Designing a minibinder against a bacterial GHMP kinase N-terminal domain-containing protein

Target sequence: MSIDFTCKAFGKCIIAGEHAVLRGVPAVVFPIQSRNLDLSYSRGEQPLELRLVGDHGKELQLLVWGVLEKACELKGIKRTDLKGTLLLESSIPVGAGMGASAALCVALTRWLGYLGYVVEDDYYEFARNLENLFHGESSGVDIAVALSGEGLRFVRNGEKKPLTPAWKPHWYISYSGKRGVTVDAVNKVKDLLLKNPAVGEQIDQQMAEAVSILETALKMDEKTGLPVLAKALTLAGDCFEKWDLNEGEPAKHIAWLKSQGALAVKPTGSGGGGYVLSLWTALPPAEIQSHLIPC

Starting binder sequence: MDDDDDKKERLRIIFEIAQILEEIFEEFEENGSIDDEEFDDLMEMLLELYEKYYDLYYEHPDLEDSEDFETLRKRLRRLFRLFFRFIDI

Folding the sequences together gives this model.
Amino acid sequence: MSIDFTCKAFGKCIIAGEHAVLRGVPAVVFPIQSRNLDLSYSRGEQPLELRLVGDHGKELQLLVWGVLEKACELKGIKRTDLKGTLLLESSIPVGAGMGASAALCVALTRWLGYLGYVVEDDYYEFARNLENLFHGESSGVDIAVALSGEGLRFVRNGEKKPLTPAWKPHWYISYSGKRGVTVDAVNKVKDLLLKNPAVGEQIDQQMAEAVSILETALKMDEKTGLPVLAKALTLAGDCFEKWDLNEGEPAKHIAWLKSQGALAVKPTGSGGGGYVLSLWTALPPAEIQSHLIPC
Amino acid sequence: MDDDDDKKERLRIIFEIAQILEEIFEEFEENGSIDDEEFDDLMEMLLELYEKYYDLYYEHPDLEDSEDFETLRKRLRRLFRLFFRFIDI
């Protein structure tokens, strides 16, 4: 069977800027090269056949059906007009804060672009509209990284600048043992801002400072930059404590990683569950490497 | 049995599954979390619902503009949002 179209979308890891990005603070986000979604399409006369491969096939199938329904609605496409075979293979865990939904939204947008339904200048906004199916208030950062495939300094409704580190940190993500719920975490921070605006602004300023220090650290030499990067991640992680988004299983997992030698550990994504980011001086101990995904 | 009776029976089954899922999600909304086994069970039920919907749609595309399909699409979208509200994706 010949392949007529193919594309790849990457998972992401937010290094710093979570939550505050919704209020204009920059975020720093990198693609996870080892966790991605591959889409292959072969033309045919049969009704659209979806083939799903990989560890997350069932979750992906449900995502595809829901997102495709929305995409067809937005473009006035009858689902019976879509024909051929669509093969999807994903290594991005669903429920992990790695942008599985954004990667799918981007891949499907590119496929619909190949079919002539979406022009390339509209890819970001169309994919972002699809992602709104999952989130009440999306920053758009996951879509931006999935589209570009490169590290970004991201400002909501603003600049999306490539960010290329001068050195490669030993940083990894790992599952905290509890699923996160992005909408609930976002609403918790919003409630804090409504009840105590001064405290909310102070936490946002602290996150902005962490992002600034982070950007500087990535442009230094590794030896001098590593302790500066650790300081930035610690400062960003403290924002999650102040938002009350680091309790229970995630907090236990963070403490465990620190006890194993991590220089800094913070939640990545919404917090309250999901994954954490850990920074190390060198390769982590062999016995825990199976829990760690390189960023 | 004629096509109209088949369509009505399949729609009835689809709406019944949707109602069961809606009732289950109302319970989980109060708790604010869902464990892995509950997640898998709900995912399988929602997959079954979508499968039955698409099978009916492809066999009877004339239903696309019907009031029943418009209602069903809205309920499916709501169930989809409720399900993915409990995970960080």
């Amino acid at each position: 069977m010949s392949i007529d179209f193919t594309c790849k979308a990457f998972g992401k890891c937010i290094i710093a800027g979570e939550h505050a990005v919704l209020r204009g603070v920059p975020a720093v986000v990198f693609p996870i090269q080892s966790r991605n979604l591959d889409l292959s399409y072969s033309r045919g006369e049969q009704p659209l056949e979806l083939r799903l491969v990989g560890d997350h096939g069932k979750e992906l199938q449900l995502l595809v059906w829901g997102v495709l329904e929305k995409a067809c609605e937005l473009k006035g496409i009858k689902r019976t007009d879509l024909k051929g075979t669509l093969l999807l293979e994903s290594s991005i865990p669903v429920g992990a804060g790695m942008g599985a939904s954004a990667a799918l939204c981007v891949a499907l947008t590119r496929w619909l672009g190949y079919l002539g339904y979406v022009v390339e200048d509209d890819y970001y906004e169309f994919a972002r509209n699809l992602e709104n199916l999952f989130h009440g208030e999306s920053s758009g950062v996951d879509i931006a990284v999935a589209l570009s495939g490169e590290g970004l300094r991201f400002v909501r409704n603003g600049e999306k600048k490539p960010l290329t580190p001068a050195w490669k940190p030993h940083w990894y993500i790992s599952y905290s043992g509890k699923r996160g719920v992005t909408v609930d975490a976002v609403n918790k921070v919003k409630d804090l801002l409504l009840k105590n605006p001064a405290v909310g602004e102070q936490i946002d300023q602290q996150m902005a400072e962490a992002v600034s220090i982070l950007e500087t650290a990535l442009k230094m030499d590794e030896k001098t930059g590593l302790p500066v990067l650790a300081k930035a991640l610690t400062l960003a992680g403290d924002c999650f404590e102040k938002w009350d988004l680091n309790e229970g299983e995630p907090a236990k997992h963070i403490a465990w990683l620190k006890s194993q030698g991590a220089l800094a550990v913070k939640p990545t994504g919404s917090g309250g569950g999901g994954y954490v980011l850990s920074l190390w001086t060198a390769l982590p101990p062999a016995e825990i490497q199976s829990h760690l995904i390189p960023c | 049995m004629d096509d109209d009776d088949d369509k009505k029976e399949r729609l009835r089954i689809i709406f019944e599954i949707a109602q069961i899922l809606e009732e289950i999600f109302e319970e989980f909304e109060e708790n604010g979390s869902i464990d892995d086994e509950e997640f898998d069970d709900l995912m399988e039920m929602l997959l079954e619902l979508y499968e039955k919907y698409y099978d009916l749609y492809y066999e009877h595309p004339d239903l696309e503009d019907s009031e029943d399909f418009e209602t069903l699409r809205k309920r499916l979208r709501r169930l989809f949002r409720l399900f993915f509200r409990f995970i960080d994706i």

All structures here are computed, and each effect on binding is a judgement drawn from a model's rating of the interface, not from a measurement.

Round 1. Problem: What does the swap F39W do in helix 2 of the starting binder, the first baseline? Solution: It is predicted to be neutral. F39 packs against target E59 and R179, whereas the larger tryptophan only grazes R179. Those contacts seem dispensable, and the baseline stands.

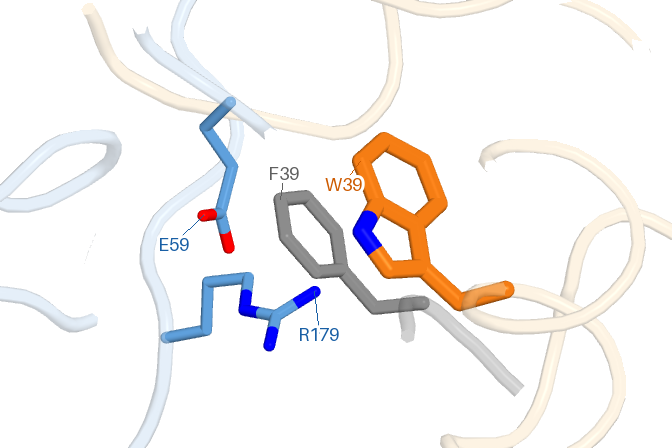
Binder swap F39W beside target E59 and R179, with the old side chain gray, the new one orange and target residues blue. Throughout, dashed lines are the polar contacts of just the one model drawn; the description keeps to bonds found in a majority of the models.

Round 2. Problem: How does L47M+F83M, in helices 2 and 4, compare with the baseline? Solution: The predicted effect is neutral, so neither swap is kept. Methionine, flexible and hydrophobic, reaches the same target residues as L47: K58, Q61, L62 and W65. M83 retains only a trace of phenylalanine's contact with target L62.

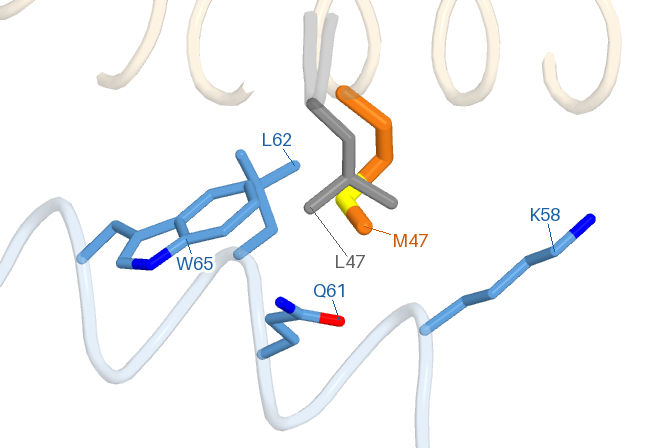
Binder swap L47M with target K58, Q61, L62 and W65.

Round 3. Problem: What follows from Y50W+R77F, in helices 2 and 4? Solution: The pair is predicted to be beneficial and becomes the baseline. W50 keeps tyrosine's packing on target L62 and W65 and extends to G66 and E69. R77 forms a salt bridge with target E73 but sits near the like-charged K70. F77 gives up the bridge, keeps target L133 and packs against E69 and K70. Broader packing and less repulsion are plausible causes, though neither swap is tested alone.

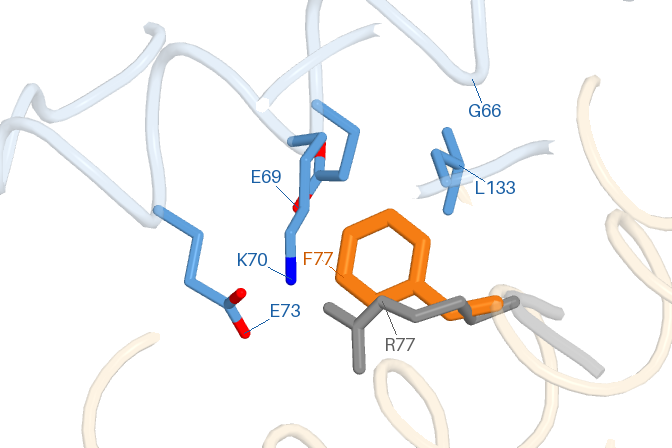
Binder swap R77F with target G66, E69, K70, E73 and L133.

Round 4. Problem: How does the binder respond to F39G+E44R+Y58H+F86Q, spread over helices 2 and 4? Solution: The set is predicted to be strongly deleterious and is dropped. G39 has no side chain to rest on target R179. R44 loses glutamate's salt bridge to target K58, putting a positive charge where a negative one fits. H58 leaves target R79 and merely brushes P47 and L48, and the backbone hydrogen bond from binder position 86 to target R179 disappears. Any of these losses could contribute.

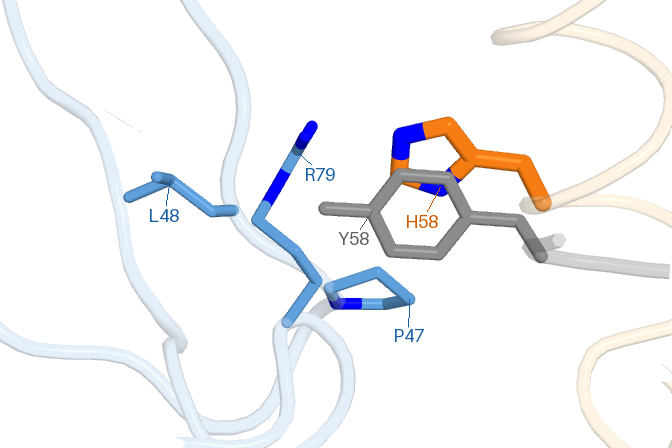
Binder swap Y58H with target P47, L48 and R79.

Round 5. Problem: What happens with Y57Q alone, in helix 2? Solution: This swap is predicted to be beneficial, and it joins the baseline. Tyrosine packs on target R79 and T80 and hydrogen-bonds to the R79 backbone. Glutamine bonds to the R79 side chain instead and still touches T80. Binder E64 also gains hydrogen bonds to target R79 and T80, and binder D65 a salt bridge to target K78. The slimmer side chain may let this region settle closer.

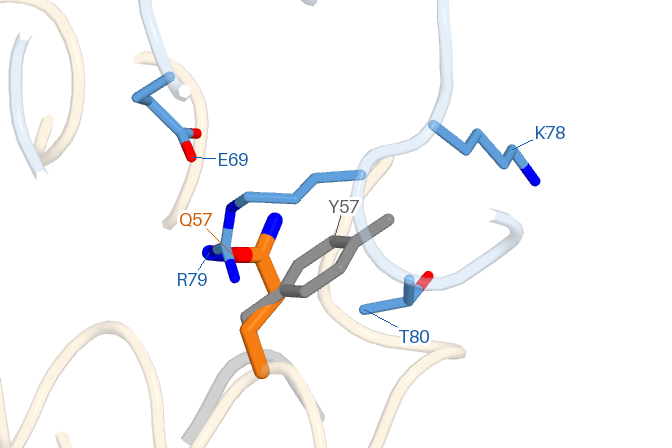
Binder swap Y57Q with target E69, K78, R79 and T80.

Round 6. Problem: Where does E44D+L47Y+F77Y+F80L, in helices 2 and 4, leave the design? Solution: Together the swaps are predicted to be beneficial, and all four carry forward. D44 preserves the salt bridge to target K58. Y47 packs on target K58, Q61 and W65 but no longer L62. Y77, with its added hydroxyl, hydrogen-bonds to target E73 and the backbone of E69 and K70. L80 keeps only target L62 and F134 from phenylalanine's wider footprint. The new hydrogen bonds offer a likely explanation, but the credit cannot be divided.

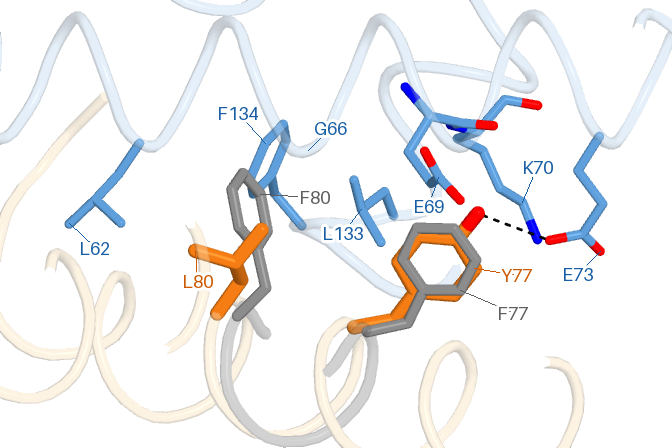
Binder swaps F77Y and F80L with target L62, G66, E69, K70, E73, L133 and F134.

Round 7. Problem: What comes of Y54W+Y77W+L80Y+R81Y, in helices 2 and 4? Solution: The prediction is deleterious, so the baseline holds. W54 adds packing on target L50 and L68 but loses the hydrogen bond to the W65 backbone. W77 still bonds to target E73, but not to the E69 and K70 backbone. Y80 gains a bond to the target L62 backbone, while Y81 trades arginine's contacts with target L133 and F134 for packing on H135. The larger rings apparently do not repay the lost bonds.

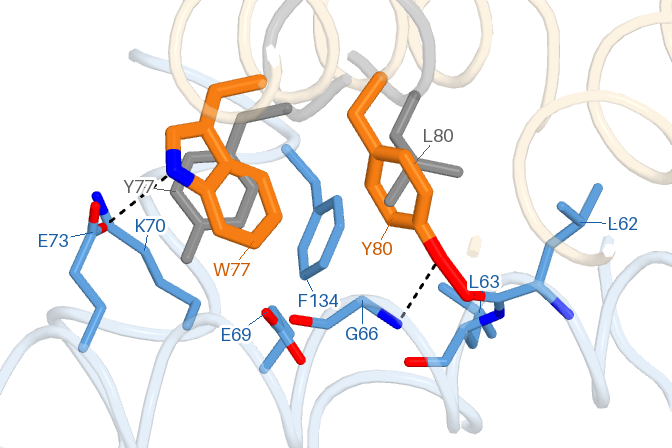
Binder swaps Y77W and L80Y with target L62, L63, G66, E69, K70, E73 and F134.

Round 8. Problem: What is the effect of Y54F+D55N+Q57D+Y58I, all in helix 2? Solution: It is predicted to be severely deleterious, and the swaps are discarded. In the baseline, binder Y54 hydrogen-bonds to the target W65 backbone, Q57 and Y58 bond to target R79, and D55 has no lasting partner. The variant cannot be placed reliably on the target, so there are no new contacts to explain the result.

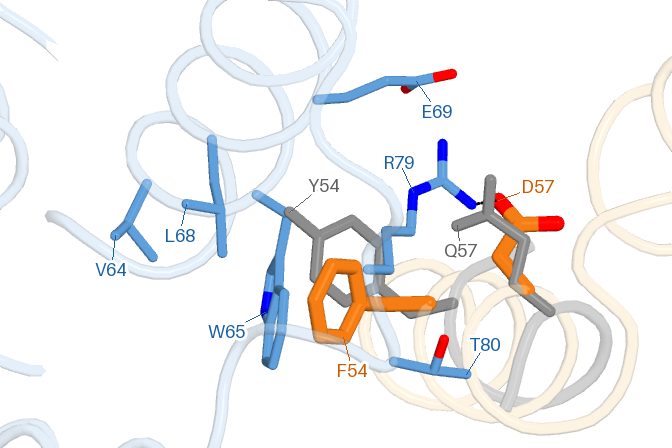
Binder swaps Y54F and Q57D with target V64, W65, L68, E69, R79 and T80.

Round 9. Problem: How does Q57N+P61W+F86V+I87H, running from helix 2 to the tail, fare? Solution: This combination is predicted to be deleterious and is not kept. The shorter N57 hydrogen-bonds to target E69 in place of R79. W61 adds target K78 to proline's T80 contact, while binder E64 loses its hold on target K78 and the R79 backbone. V86, like phenylalanine, hardly meets the target. H87 leaves target R179 and picks up E59 and V94. Weaker bonding around target R79 may outweigh the gains.

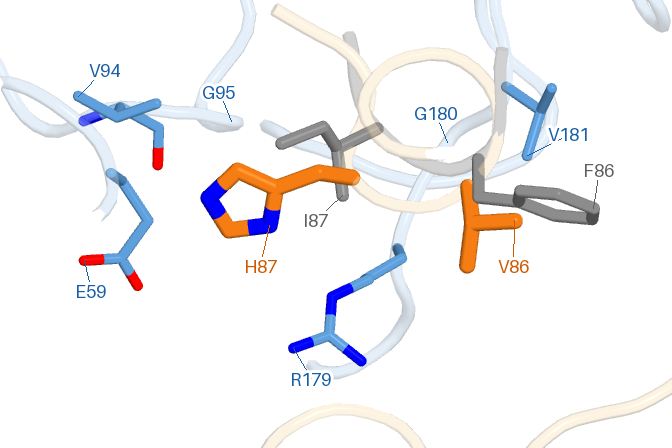
Binder swaps I87H and F86V with target E59, V94, G95, R179, G180 and V181.

Round 10. Problem: What does Y54M+R85S, in helices 2 and 4, change? Solution: The pair is predicted to be neutral, leaving the baseline in place. M54 packs on target W65 and R79 as tyrosine does, without the hydrogen bond to the W65 backbone, which therefore seems optional. Binder position 85 only skims target V183 before and after.

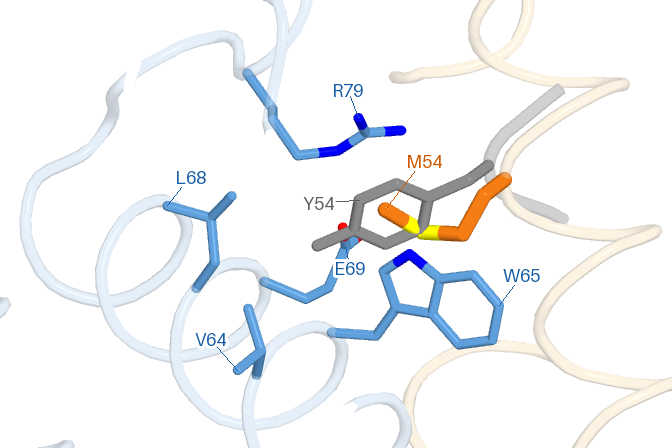
Binder swap Y54M with target V64, W65, L68, E69 and R79.

Round 11. Problem: What results from Y47P+P61A+D65N+D88L, in helices 2 and 3 and the tail? Solution: A deleterious effect is predicted, and the set is rejected. P47 touches target K58 and L62 but loses Q61 and W65, and proline tends to disturb a helix. A61 keeps target T80, while N65 loses a faint contact with target K78. L88 merely packs on target G95, where D88 makes backbone hydrogen bonds to G95, A96 and G97. The swaps at 47 and 88 are the likeliest causes.

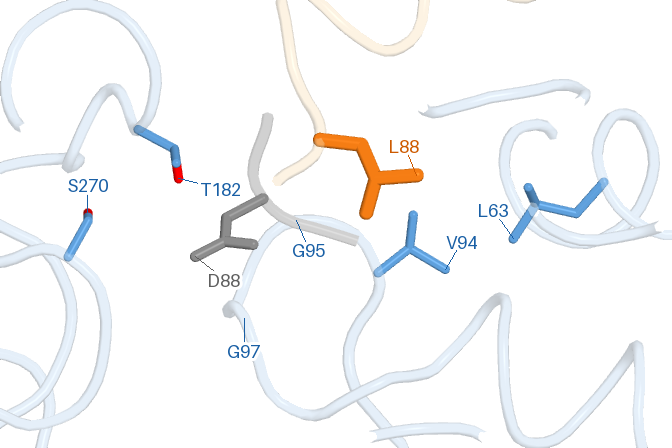
Binder swap D88L with target L63, V94, G95, G97, T182 and S270.

Round 12. Problem: How does E51K+Y53F, in helix 2, affect the interface? Solution: The swaps are predicted to be neutral and are left out. Binder position 51 packs on target W65 with either charge, presumably through its carbon chain. F53 still packs on target E69 but lacks the hydroxyl that bonds to it, at no evident cost.

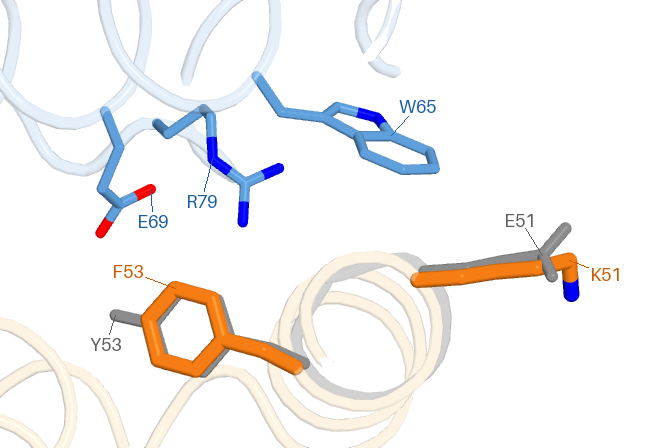
Binder swaps Y53F and E51K with target W65, E69 and R79.

Round 13. Problem: What does Q57D do by itself in helix 2? Solution: It is predicted to be strongly deleterious, so glutamine stays. Aspartate turns the hydrogen bond with target R79 into a salt bridge, yet farther along the helix binder M43 loses target K58 and E59, and binder Y47 loses target K58. Reaching the arginine with a short, charged side chain may pull the helix out of position. This swap alone could account for round 8.

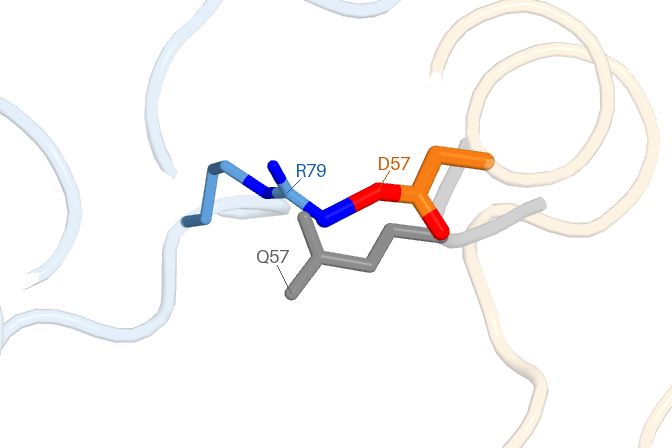
Binder swap Q57D with target R79, the old binder overlaid on the new pose.

Round 14. Problem: How does D44E+Y47H+Y58F+Y77R, in helices 2 and 4, compare? Solution: The group is predicted to be deleterious, and the baseline is unchanged. E44 keeps the salt bridge to target K58, and H47 keeps tyrosine's partners. F58, lacking a hydroxyl, leaves target R79 and T80 for P47. R77 regains a salt bridge to target E73, but loses the backbone bonds to E69 and K70 and again sits near the positive K70. The swaps at 58 and 77 plausibly matter most.

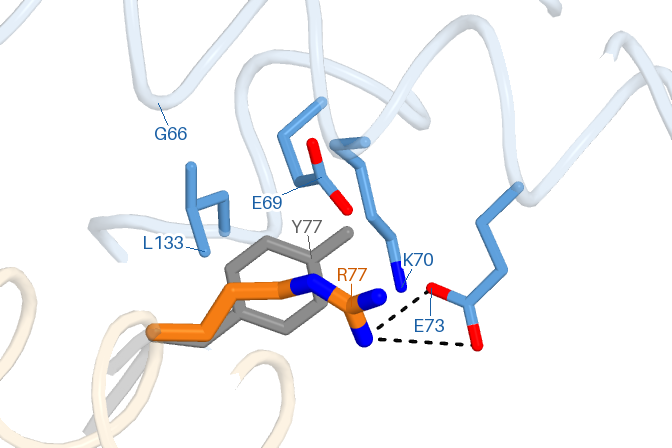
Binder swap Y77R with target G66, E69, K70, E73 and L133.

Round 15. Problem: What about F39Y+Y54L+E64Y+I89L, in helices 2 and 3 and the tail? Solution: The net effect is predicted to be neutral, and none is adopted. Y39 exchanges packing on target R179 for a hydrogen bond to E59. L54 keeps the packing on target W65 and R79. Y64 bonds to the target I77 backbone instead of R79 and T80. L89 stays against target S101 and F134, adds L63 and H135, and shifts its backbone bonds to G99 and A100. These exchanges may roughly cancel.

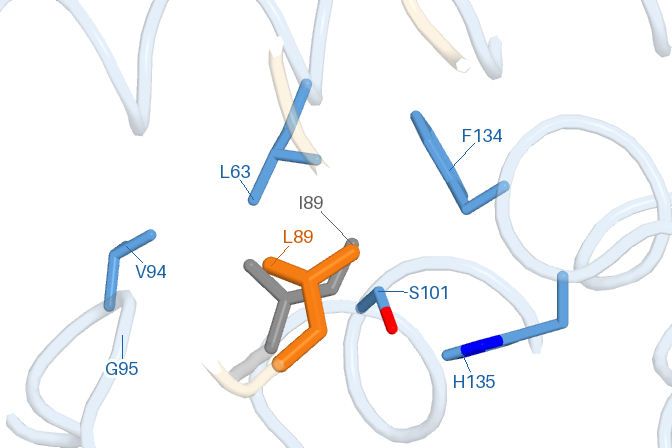
Binder swap I89L with target L63, V94, G95, S101, F134 and H135.

Round 16. Problem: What does E64Y+R85S, in helices 3 and 4, bring? Solution: Neutral is the predicted outcome, so the baseline stays. Y64 keeps glutamate's packing on target K78 and again replaces the bonds to R79 and T80 with one to the I77 backbone. S85, like arginine, only grazes target V183. This stretch of the target appears to accept more than one bonding pattern.

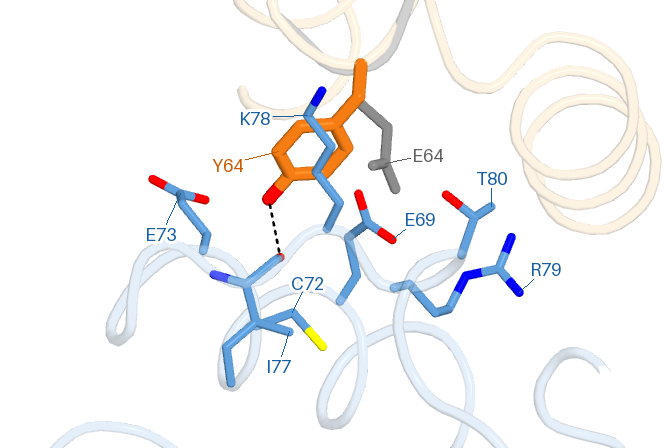
Binder swap E64Y with target E69, C72, E73, I77, K78, R79 and T80.

Round 17. Problem: What is the effect of E29L, in helix 1? Solution: It is predicted to be neutral and is not retained. Neither side chain makes lasting contact with the target, which probably explains why removing the charge changes so little.

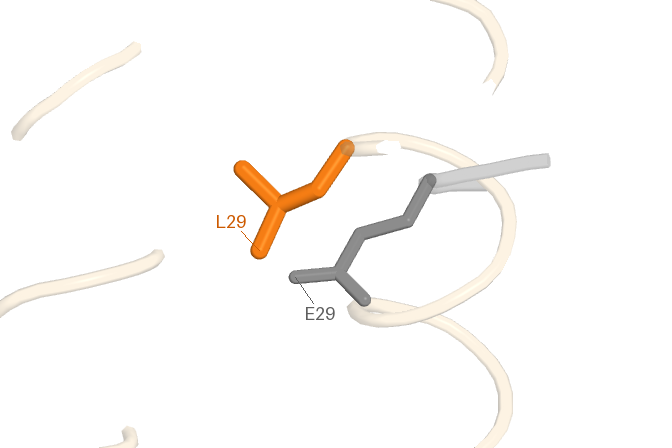
Binder swap E29L, with no target residue near enough to be drawn.

The best design overall is the baseline from round 6, carrying E44D+L47Y+Y50W+Y57Q+R77Y+F80L. Its interface is modelled with confidence, and it is predicted to be a large improvement on the start.

Final binder sequence: MDDDDDKKERLRIIFEIAQILEEIFEEFEENGSIDDEEFDDLMDMLYELWEKYYDLQYEHPDLEDSEDFETLRKRLYRLLRLFFRFIDI

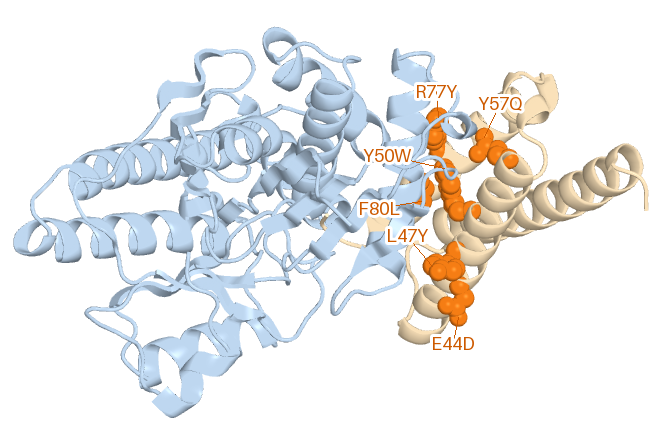
The whole final complex, with the target pale blue, the binder pale orange and side chains that differ from the start as orange spheres.

The predictions favor a binder that lays hydrophobic side chains from helices 2 and 4 over target L62, W65 and F134. Binder Y47, W50, L80 and F84 supply much of this packing, and position 54 accepts tyrosine, methionine or leucine. Around that core, they favor an acidic residue at binder 44 facing target K58, tyrosine at 77 bonding to target E73 and the nearby backbone, and glutamine at 57 with tyrosine at 58 bonding to target R79. In the tail, D88 and I89 make backbone hydrogen bonds along target G95 to G97, A100 and S101.

The clearest thing to avoid is aspartate at binder 57, despite its salt bridge. Arginine at 44 or 77, proline at 47, leucine at 88, replacing Y58 and adding several large rings at once also look unfavorable, though that evidence comes only from combined swaps. Binder positions 29, 51, 64 and 85 appear tolerant of the changes tried.